User: The target is the retrovirus-related Pol polyprotein from transposon TNT 1-94, from Trichinella, possibly just one domain of it.

Target sequence: MQYAKIEGKIKAKSLEPGDLLFWSLPLIKLNESSSGDFLSAVVASGNNAQSSAFHVAMIKNASSIIHSTTEKGVTEDDLLNYNNLHLNLGKSIIITAMKLTGQSASIKLKALNWTIEKIGKKYNDIFNESAVNSKGEEAYYSCQLVRKAYEYATGEQIFNVHLLNFNNKDGTENSFWIEYFALKNMSIPADAYGSHPAKMAQSPNLSKVFNTIVQDSQSNHQLHEQLIESLSLTT

Starting minibinder, 80 residues: SVLEKYKELYGADDEEDVLYNALAELKGVLTPEQRERAEEEGVPVVVRLRIDGNRLRMRTSVRFPDDDEPVPDVDAEVPI

The predicted pose of the binder on its target:
Amino acid sequence: MQYAKIEGKIKAKSLEPGDLLFWSLPLIKLNESSSGDFLSAVVASGNNAQSSAFHVAMIKNASSIIHSTTEKGVTEDDLLNYNNLHLNLGKSIIITAMKLTGQSASIKLKALNWTIEKIGKKYNDIFNESAVNSKGEEAYYSCQLVRKAYEYATGEQIFNVHLLNFNNKDGTENSFWIEYFALKNMSIPADAYGSHPAKMAQSPNLSKVFNTIVQDSQSNHQLHEQLIESLSLTT
Amino acid sequence: SVLEKYKELYGADDEEDVLYNALAELKGVLTPEQRERAEEEGVPVVVRLRIDGNRLRMRTSVRFPDDDEPVPDVDAEVPI
């Protein structure tokens, strides 16, 4: 029977409101045939062997997140209910909790309050840096919301922007994105700068607190307990 | 390998991630004093992984030096 023993001395880490949760696909799922849906295309656009993160949210408390989704735009969601959307589609997900290092609790709260003030804004379906969707409405995609919140709170850009990727690994244009933008009377914005959850997750300003797999209601509840415990260490 | 299967399931980068994940799951069974010590001093953690049929099984042990009452081992399992 296969066996491994891992041991070491480690220090526990805590989370604060304003710290981040990332959604990723398990590595096993990355090798499976894709249905060509939006989530799979976002994962492919990360083009990153180290991370399959496709979504990011800001922690409000152990039960509640602020994020921007295609269905609701900028919204407060119940974490367990949001995860159930993935589970109801038969998907397992990895949740990575990440602490923003080098920033005070008051800065994190300022960023969080900015995202709360943006509740009701739309999802940025064309990924432009001006934060305006295809209908001309103020809008944010998931990591754009987080990045702009911390730009507001700190007065500086602390998460990098980079050239967005809409290509397959071989450098050809991804057919999902071609069709996606064509439905909006656009070509792929090949020269656009922005951000992606997979690259944001690798930021030196973030420190991993835990990963957990969410594959059923028991593991979803386990995530909630981990967040309660990680947030209960008030400073 | 068992460790590679864990990494595929949890998105872990290295062995240290395994220890951090296990400690995060254990915080609820620690006393407030033990949690504070784990943050300030650190704590020895042992994780034993095995594949048993179609399940990955995990057992986590935590030992504080000078602790009169040992922390119970915590078991977890996931399908693979």

What does the site look like?

Model: The binder's first strand pairs, backbone to backbone, with the target's stretch from Gln2 to Ile10. Its second helix covers target Ile6, Ile10, Ala12 and Phe210, and salt bridges reach target Lys208 and Glu229. All structures and outcomes here are computed, not measured.

User: Would you expect arginine in place of Glu15, isoleucine in place of Glu25 and threonine in place of Arg35 to loosen the binder's hold?

Model: Yes, the predicted hold loosens. In the binder's third helix, Thr35 touches target Leu233 but gives up the salt bridge to target Glu229, a plausible cost. The other two positions keep their contacts.

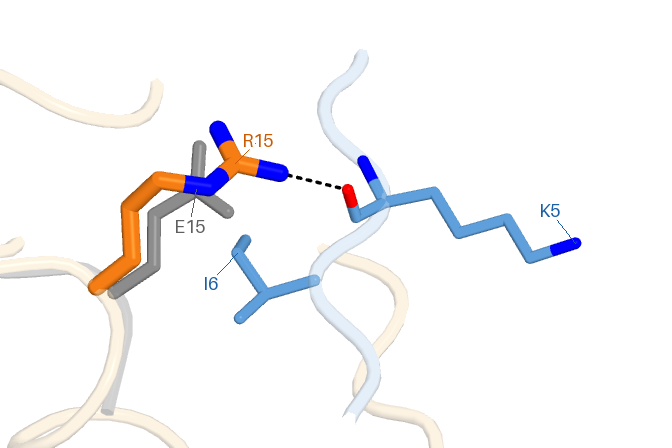
Arginine in place of Glu15 near target Lys5 and Ile6, with the old side chain gray, the new one orange and target residues blue. Each close-up shows one of several predicted models, with close polar atoms joined by dashes; some don't hold up in repeat predictions, and the text doesn't count them.

User: True or false: glutamine in place of Glu25, with histidine in place of Pro44, would boost affinity.

Model: True, predicted affinity goes up, and this candidate becomes the working design. Both positions previously only grazed the target. Now Gln25 rests against target Gln226, while His44, on the pairing strand, hydrogen-bonds to target Glu7. Removing proline may also suit the strand, though neither substitution is tested alone.

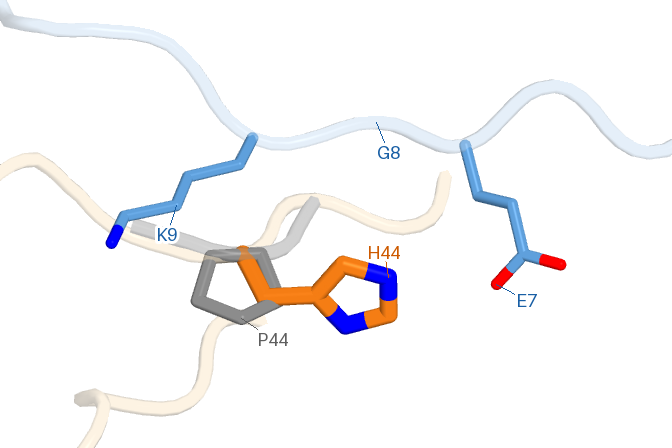
Histidine in place of Pro44, beside target Glu7, Gly8 and Lys9.

User: Assume leucine in place of Tyr10 and lysine in place of Glu15. Is binding predicted to drop?

Model: Yes, it is predicted to drop sharply. In the first helix, Leu10 trades tyrosine's contact with target Thr212 for target Ile213, while Lys15 stays against target Ile6. The lost ring or the reversed charge could be responsible.

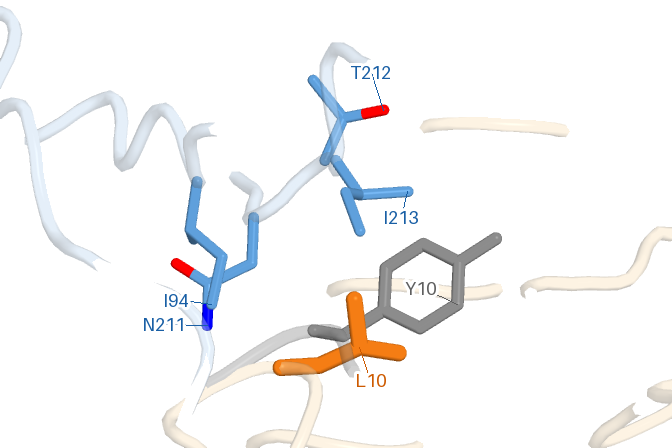
Leucine in place of Tyr10, near target Asn211, Thr212 and Ile213.

User: Does tryptophan in place of both Val43 and Leu49 reduce affinity?

Model: Yes, it greatly reduces modelled affinity. The strand stays paired, and the rings add contacts with target Ile10 and Ala4. However, the binder's second helix loses contacts with target Phe210, Glu225 and Gln226, suggesting that the bulk shifts how it sits.

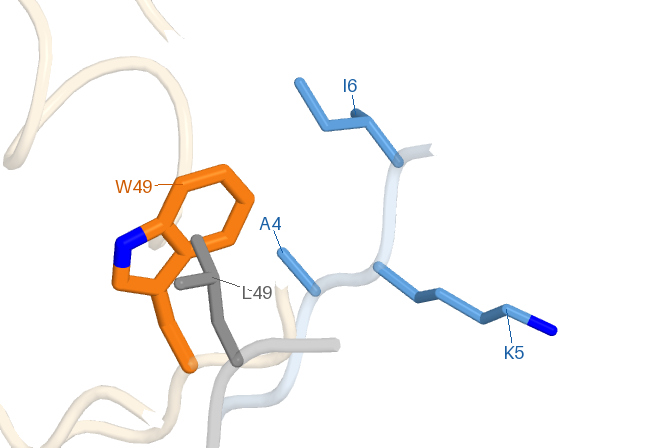
Tryptophan in place of Leu49, beside target Ala4, Lys5 and Ile6.

User: Does the candidate with tryptophan in place of Leu23 and methionine in place of Val47 enhance binding?

Model: No, predicted binding is far weaker. Trp23, in the second helix, still covers target Ile10 and Ala12, and Met47 keeps its backbone bond to target Ile6. Contacts with target Glu225 and Gln226 disappear elsewhere, but the local ones don't explain the loss.

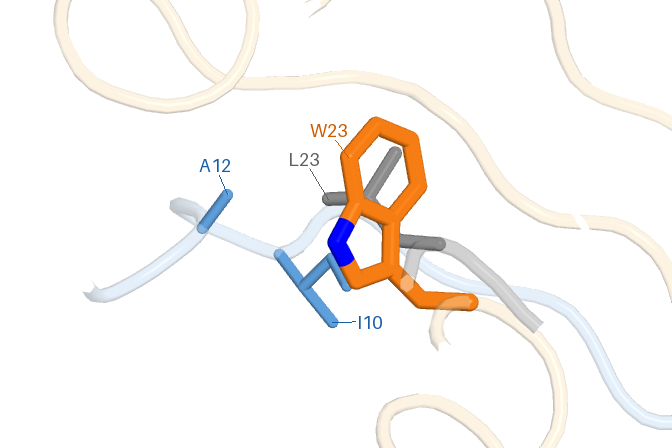
Tryptophan in place of Leu23, beside target Ile10 and Ala12.

User: Do aspartate in place of Glu15, valine in place of Ile51 and isoleucine in place of Val78 reduce affinity?

Model: Yes, computed affinity decreases. Asp15 still touches target Ile6, Val51 still pairs with target Gln2, and Ile78 just brushes target Gln215. Binder Leu49 loses its contact with target Ile6, which may be why such conservative substitutions carry a cost.

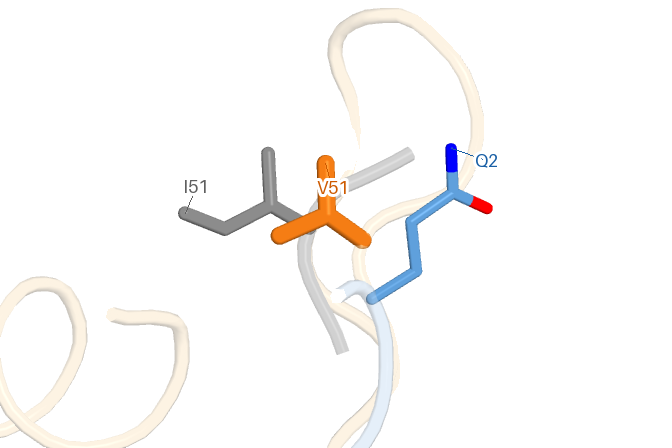
Valine in place of Ile51, beside target Gln2.

User: Would you expect histidine in place of Lys27, threonine in place of His44 and aspartate in place of Ile51 to loosen the hold?

Model: Yes, the modelled hold loosens greatly. His27 gains a hydrogen bond to target Glu229, but Thr44 loses the one to target Glu7. Asp51 stays paired with target Gln2, though aspartate generally suits strands poorly. Any of the three might contribute.

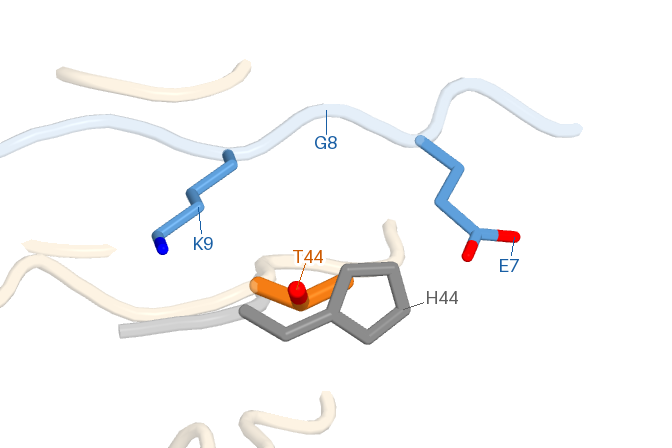
Threonine in place of His44, beside target Glu7, Gly8 and Lys9.

User: True or false: alanine in place of Val2, glutamine in place of Glu39 and arginine in place of Pro79 would boost affinity.

Model: True, predicted affinity rises, and all three join the working design. Ala2 makes a backbone bond with target Met1, and Gln39, in the third helix, adds hydrogen bonds to target Thr234. Arg79 lies against target Gln215, which proline hardly reached, and bonds to it through its own backbone. The credit can't be divided.

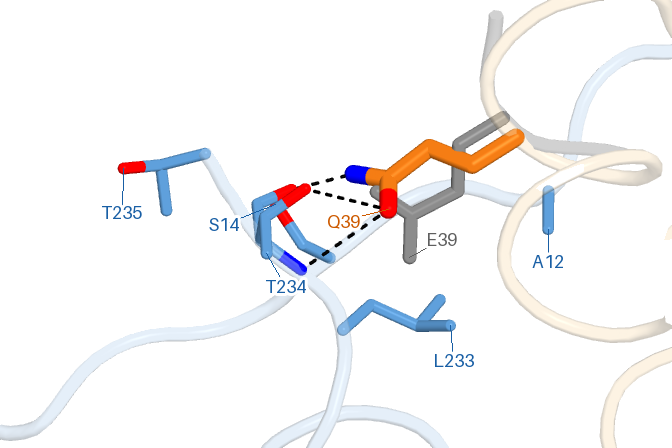
Glutamine in place of Glu39, near target Ala12, Leu233 and Thr234.

User: Assume tryptophan in place of Arg35 and aspartate in place of Ile80. Is binding predicted to drop?

Model: Yes, a steep drop is predicted. Trp35 lies against target Ala12 and Leu233 but cannot form the salt bridge to target Glu229. Binder position 80 makes no lasting contact either way. Both candidates lacking Arg35 fare worse, suggesting its charge matters.

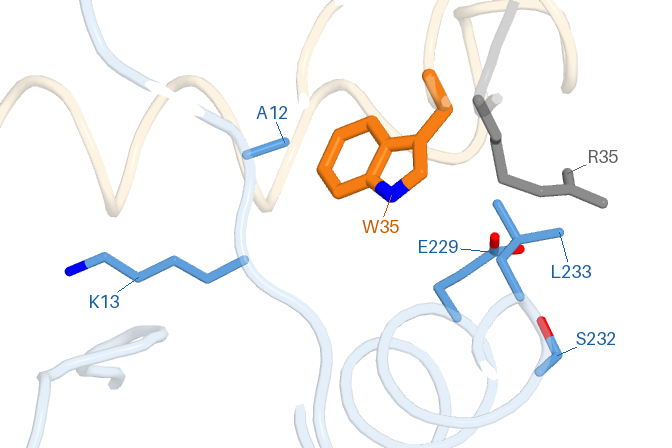
Tryptophan in place of Arg35, near target Ala12, Glu229 and Leu233.

User: Do valine in place of Glu8, tyrosine in place of Leu23 and phenylalanine in place of Gln39 reduce affinity?

Model: No, predicted affinity is about level, so the working design stays. Val8 adds contact with target Ile28, Tyr23 still covers target Ile10 and Ala12, and Phe39 loses the bonds to target Thr234. Gains may offset losses, or those bonds may matter little.

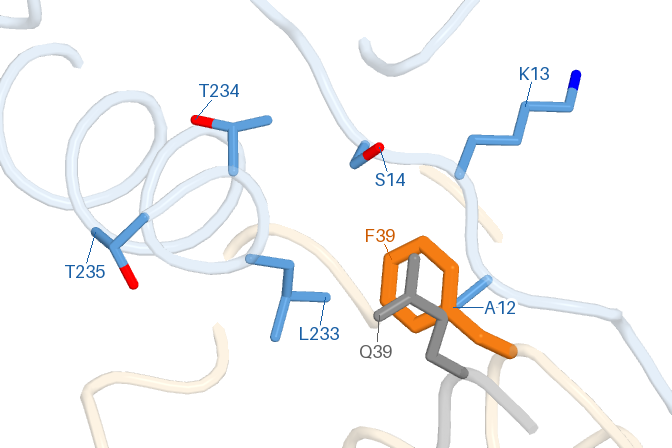
Phenylalanine in place of Gln39, near target Ala12, Leu233 and Thr234.

User: Does the candidate with histidine in place of Val47 and valine in place of Ile80 enhance binding?

Model: No, it reduces computed binding. His47 keeps the backbone bond to target Ile6, and Val80 has no stable partner. Contacts with target Gln226 and Thr234 are lost elsewhere. Both replacements of Val47 occur in poorer candidates, so the strand may prefer compact, branched valine.

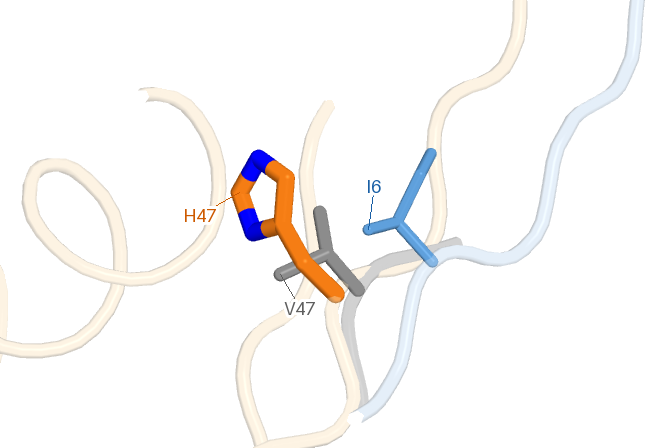
Histidine in place of Val47, beside target Ile6.

User: Do isoleucine in place of Leu9 and proline in place of Tyr10 reduce affinity?

Model: Yes, modelled affinity decreases. Ile9 loses leucine's faint contacts, and Pro10 touches target Ile94 and Ile213 but leaves target Thr212. As with leucine there, the missing tyrosine ring may matter, and proline could also disturb the first helix.

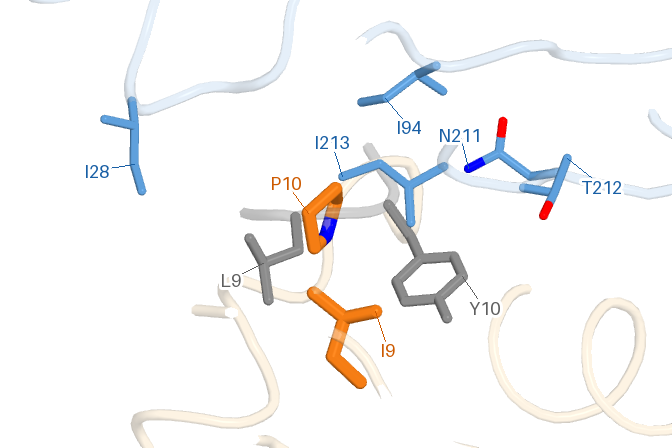
Proline in place of Tyr10 and isoleucine in place of Leu9, near target Ile94, Thr212 and Ile213.

User: Would you expect leucine in place of Lys27 and proline in place of Gly28 to loosen the hold?

Model: No, the predicted hold tightens, and both enter the working design. These second-helix positions give up hydrogen bonds to target Gln222 and Glu229. Both new side chains sit against target Glu229, and Pro28 also meets target Glu225. Although this target helix is acidic, close nonpolar packing may suit it.

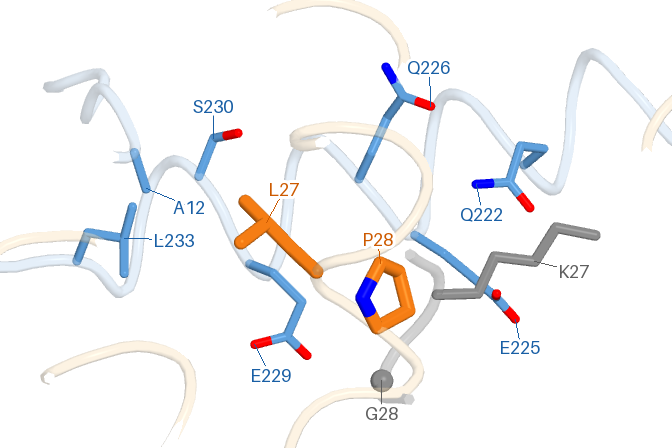
Leucine in place of Lys27 and proline in place of Gly28 near target Glu225 and Glu229, with the old binder laid onto the new pose.

User: True or false: isoleucine in place of the binder's Leu27, with proline in place of Glu40, would boost affinity.

Model: False; predicted affinity falls sharply. Ile27 still meets target Glu229, but Pro40 loses a backbone hydrogen bond to target Lys11, and neighboring Gln39 loses its bonds to target Thr234. Proline may distort the third helix, though isoleucine could contribute too.

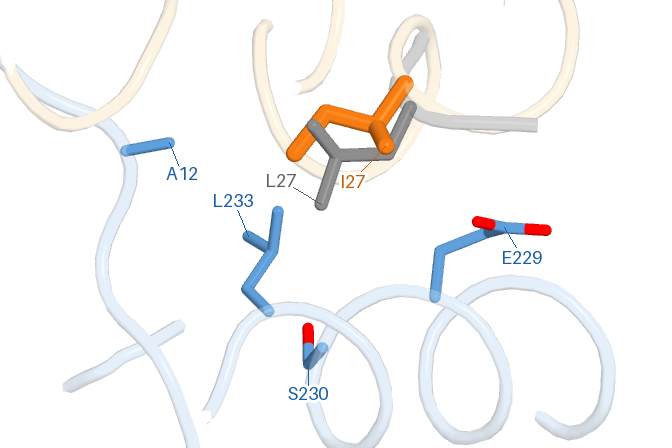
Isoleucine in place of binder Leu27, near target Ala12, Glu229 and Leu233.

User: Assume glutamine in place of Leu23 and lysine in place of Glu40. Is binding predicted to drop?

Model: Yes, the predicted drop is large. Gln23 gains a hydrogen bond to the backbone of target Lys13 but puts a polar group against nonpolar target Ile10 and Ala12. Lys40 loses the backbone bond to target Lys11 and brings a like charge near it. Either mismatch could hurt.

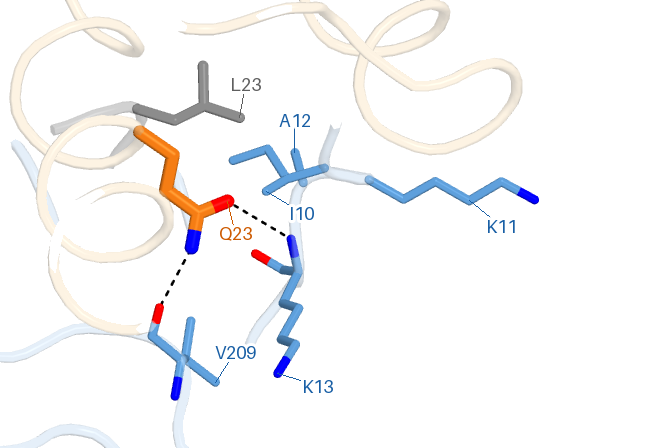
Glutamine in place of Leu23, near target Ile10, Ala12 and Lys13.

User: Do leucine in place of Asp13, arginine in place of Asn21 and methionine in place of Ile51 reduce affinity?

Model: Yes, computed affinity is much lower. Leu13, in a loop, forfeits the salt bridge to target Lys208. Arg21 keeps a hydrogen bond to target Asn211 and adds one to target Thr212, but loses asparagine's packing. Met51 keeps its contacts. The lost bridge is one plausible cause.

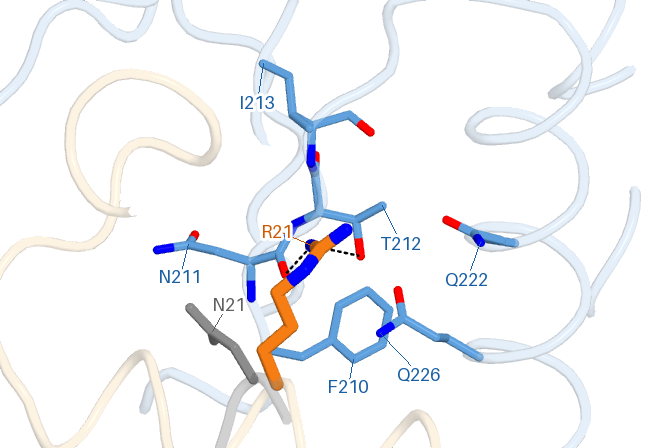
Arginine in place of Asn21, near target Asn211 and Thr212.

User: Does the candidate with methionine in place of Leu27 and aspartate in place of Glu41 enhance binding?

Model: No, predicted binding is essentially unaltered, and neither is kept. Met27 reaches target Ala12 and Leu233 as well as Glu229, while Asp41 remains peripheral. Binder Glu8 loses its packing against the target's Leu27, perhaps offsetting the added contacts.

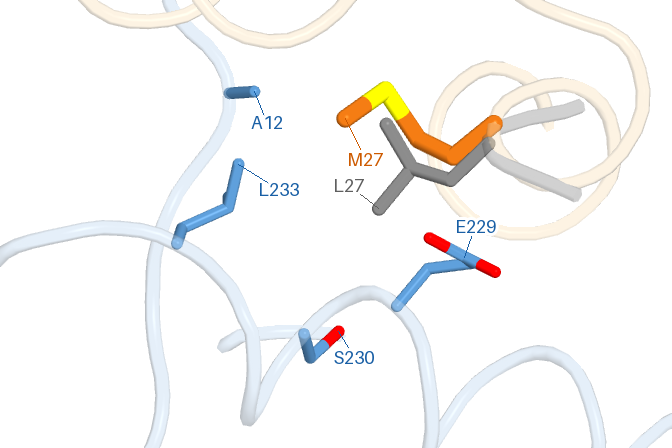
Methionine in place of binder Leu27, near target Ala12, Glu229 and Leu233.

User: Do asparagine in place of Tyr20 and glutamate in place of Arg48 reduce affinity?

Model: No, modelled affinity is roughly steady, and the working design stands. Asn20 only skims target Ile10 and Lys13, where tyrosine lay close. On the strand, Glu48 removes a like-charge pairing with target Lys5 and keeps the hydrogen bond to target Tyr3. The effects may cancel.

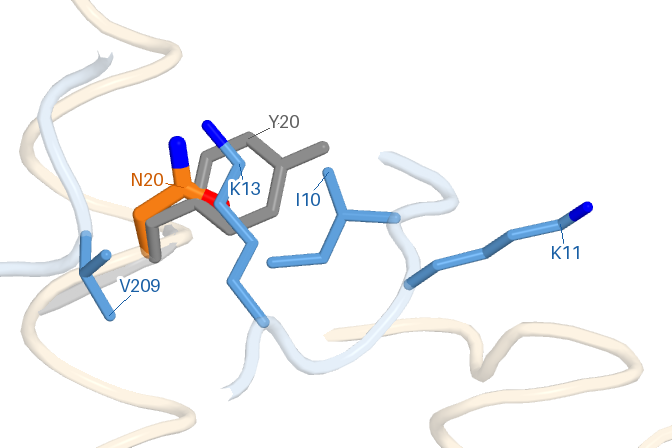
Asparagine in place of Tyr20, near target Ile10, Lys11, Lys13 and Val209.

User: Which design is best overall?

Model: The working design carrying Ala2, Gln25, Leu27, Pro28, Gln39, His44 and Arg79. It is predicted to bind far better than the start, with a confidently modelled interface.

Its sequence: SALEKYKELYGADDEEDVLYNALAQLLPVLTPEQRERAQEEGVHVVVRLRIDGNRLRMRTSVRFPDDDEPVPDVDAEVRI

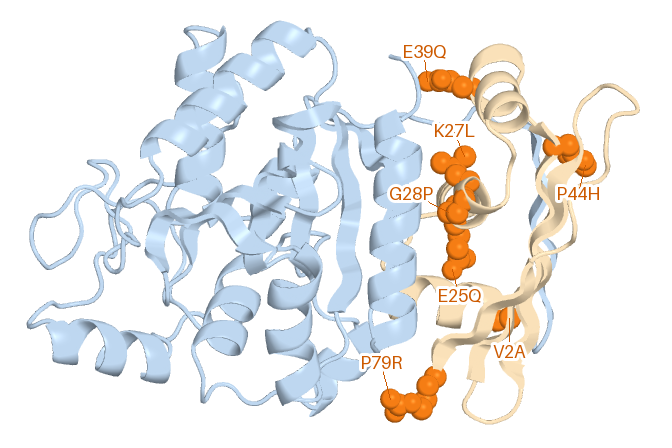
The whole final complex, with the target pale blue, the binder pale orange and side chains that differ from the start as orange spheres.

User: What does this target want from a binder?

Model: The predictions favor a binder strand, positions 43 to 51, paired with the target's N-terminal stretch and carrying moderately sized aliphatic side chains at 43, 47, 49 and 51, with His44 reaching target Glu7. They favor leucine at binder position 23 over target Ile10 and Ala12, though tyrosine appears tolerated, and Tyr10 against target Thr212 and Ile213. Charges appear best matched, with acidic Asp13 and Asp17 at target Lys208 and basic Arg35 at target Glu229.

Against the target's C-terminal helix, the predictions favor leucine or methionine at binder position 27 alongside Pro28 and Gln25. Ala2, Gln39 and Arg79 help as a group, adding hydrogen bonds around the edges.

They disfavor candidates that break the salt bridges, crowd the pairing strand, replace binder Glu15 or Glu40, or put glutamine or tryptophan at binder position 23. Because the substitutions always come in groups, each single-position preference remains an inference.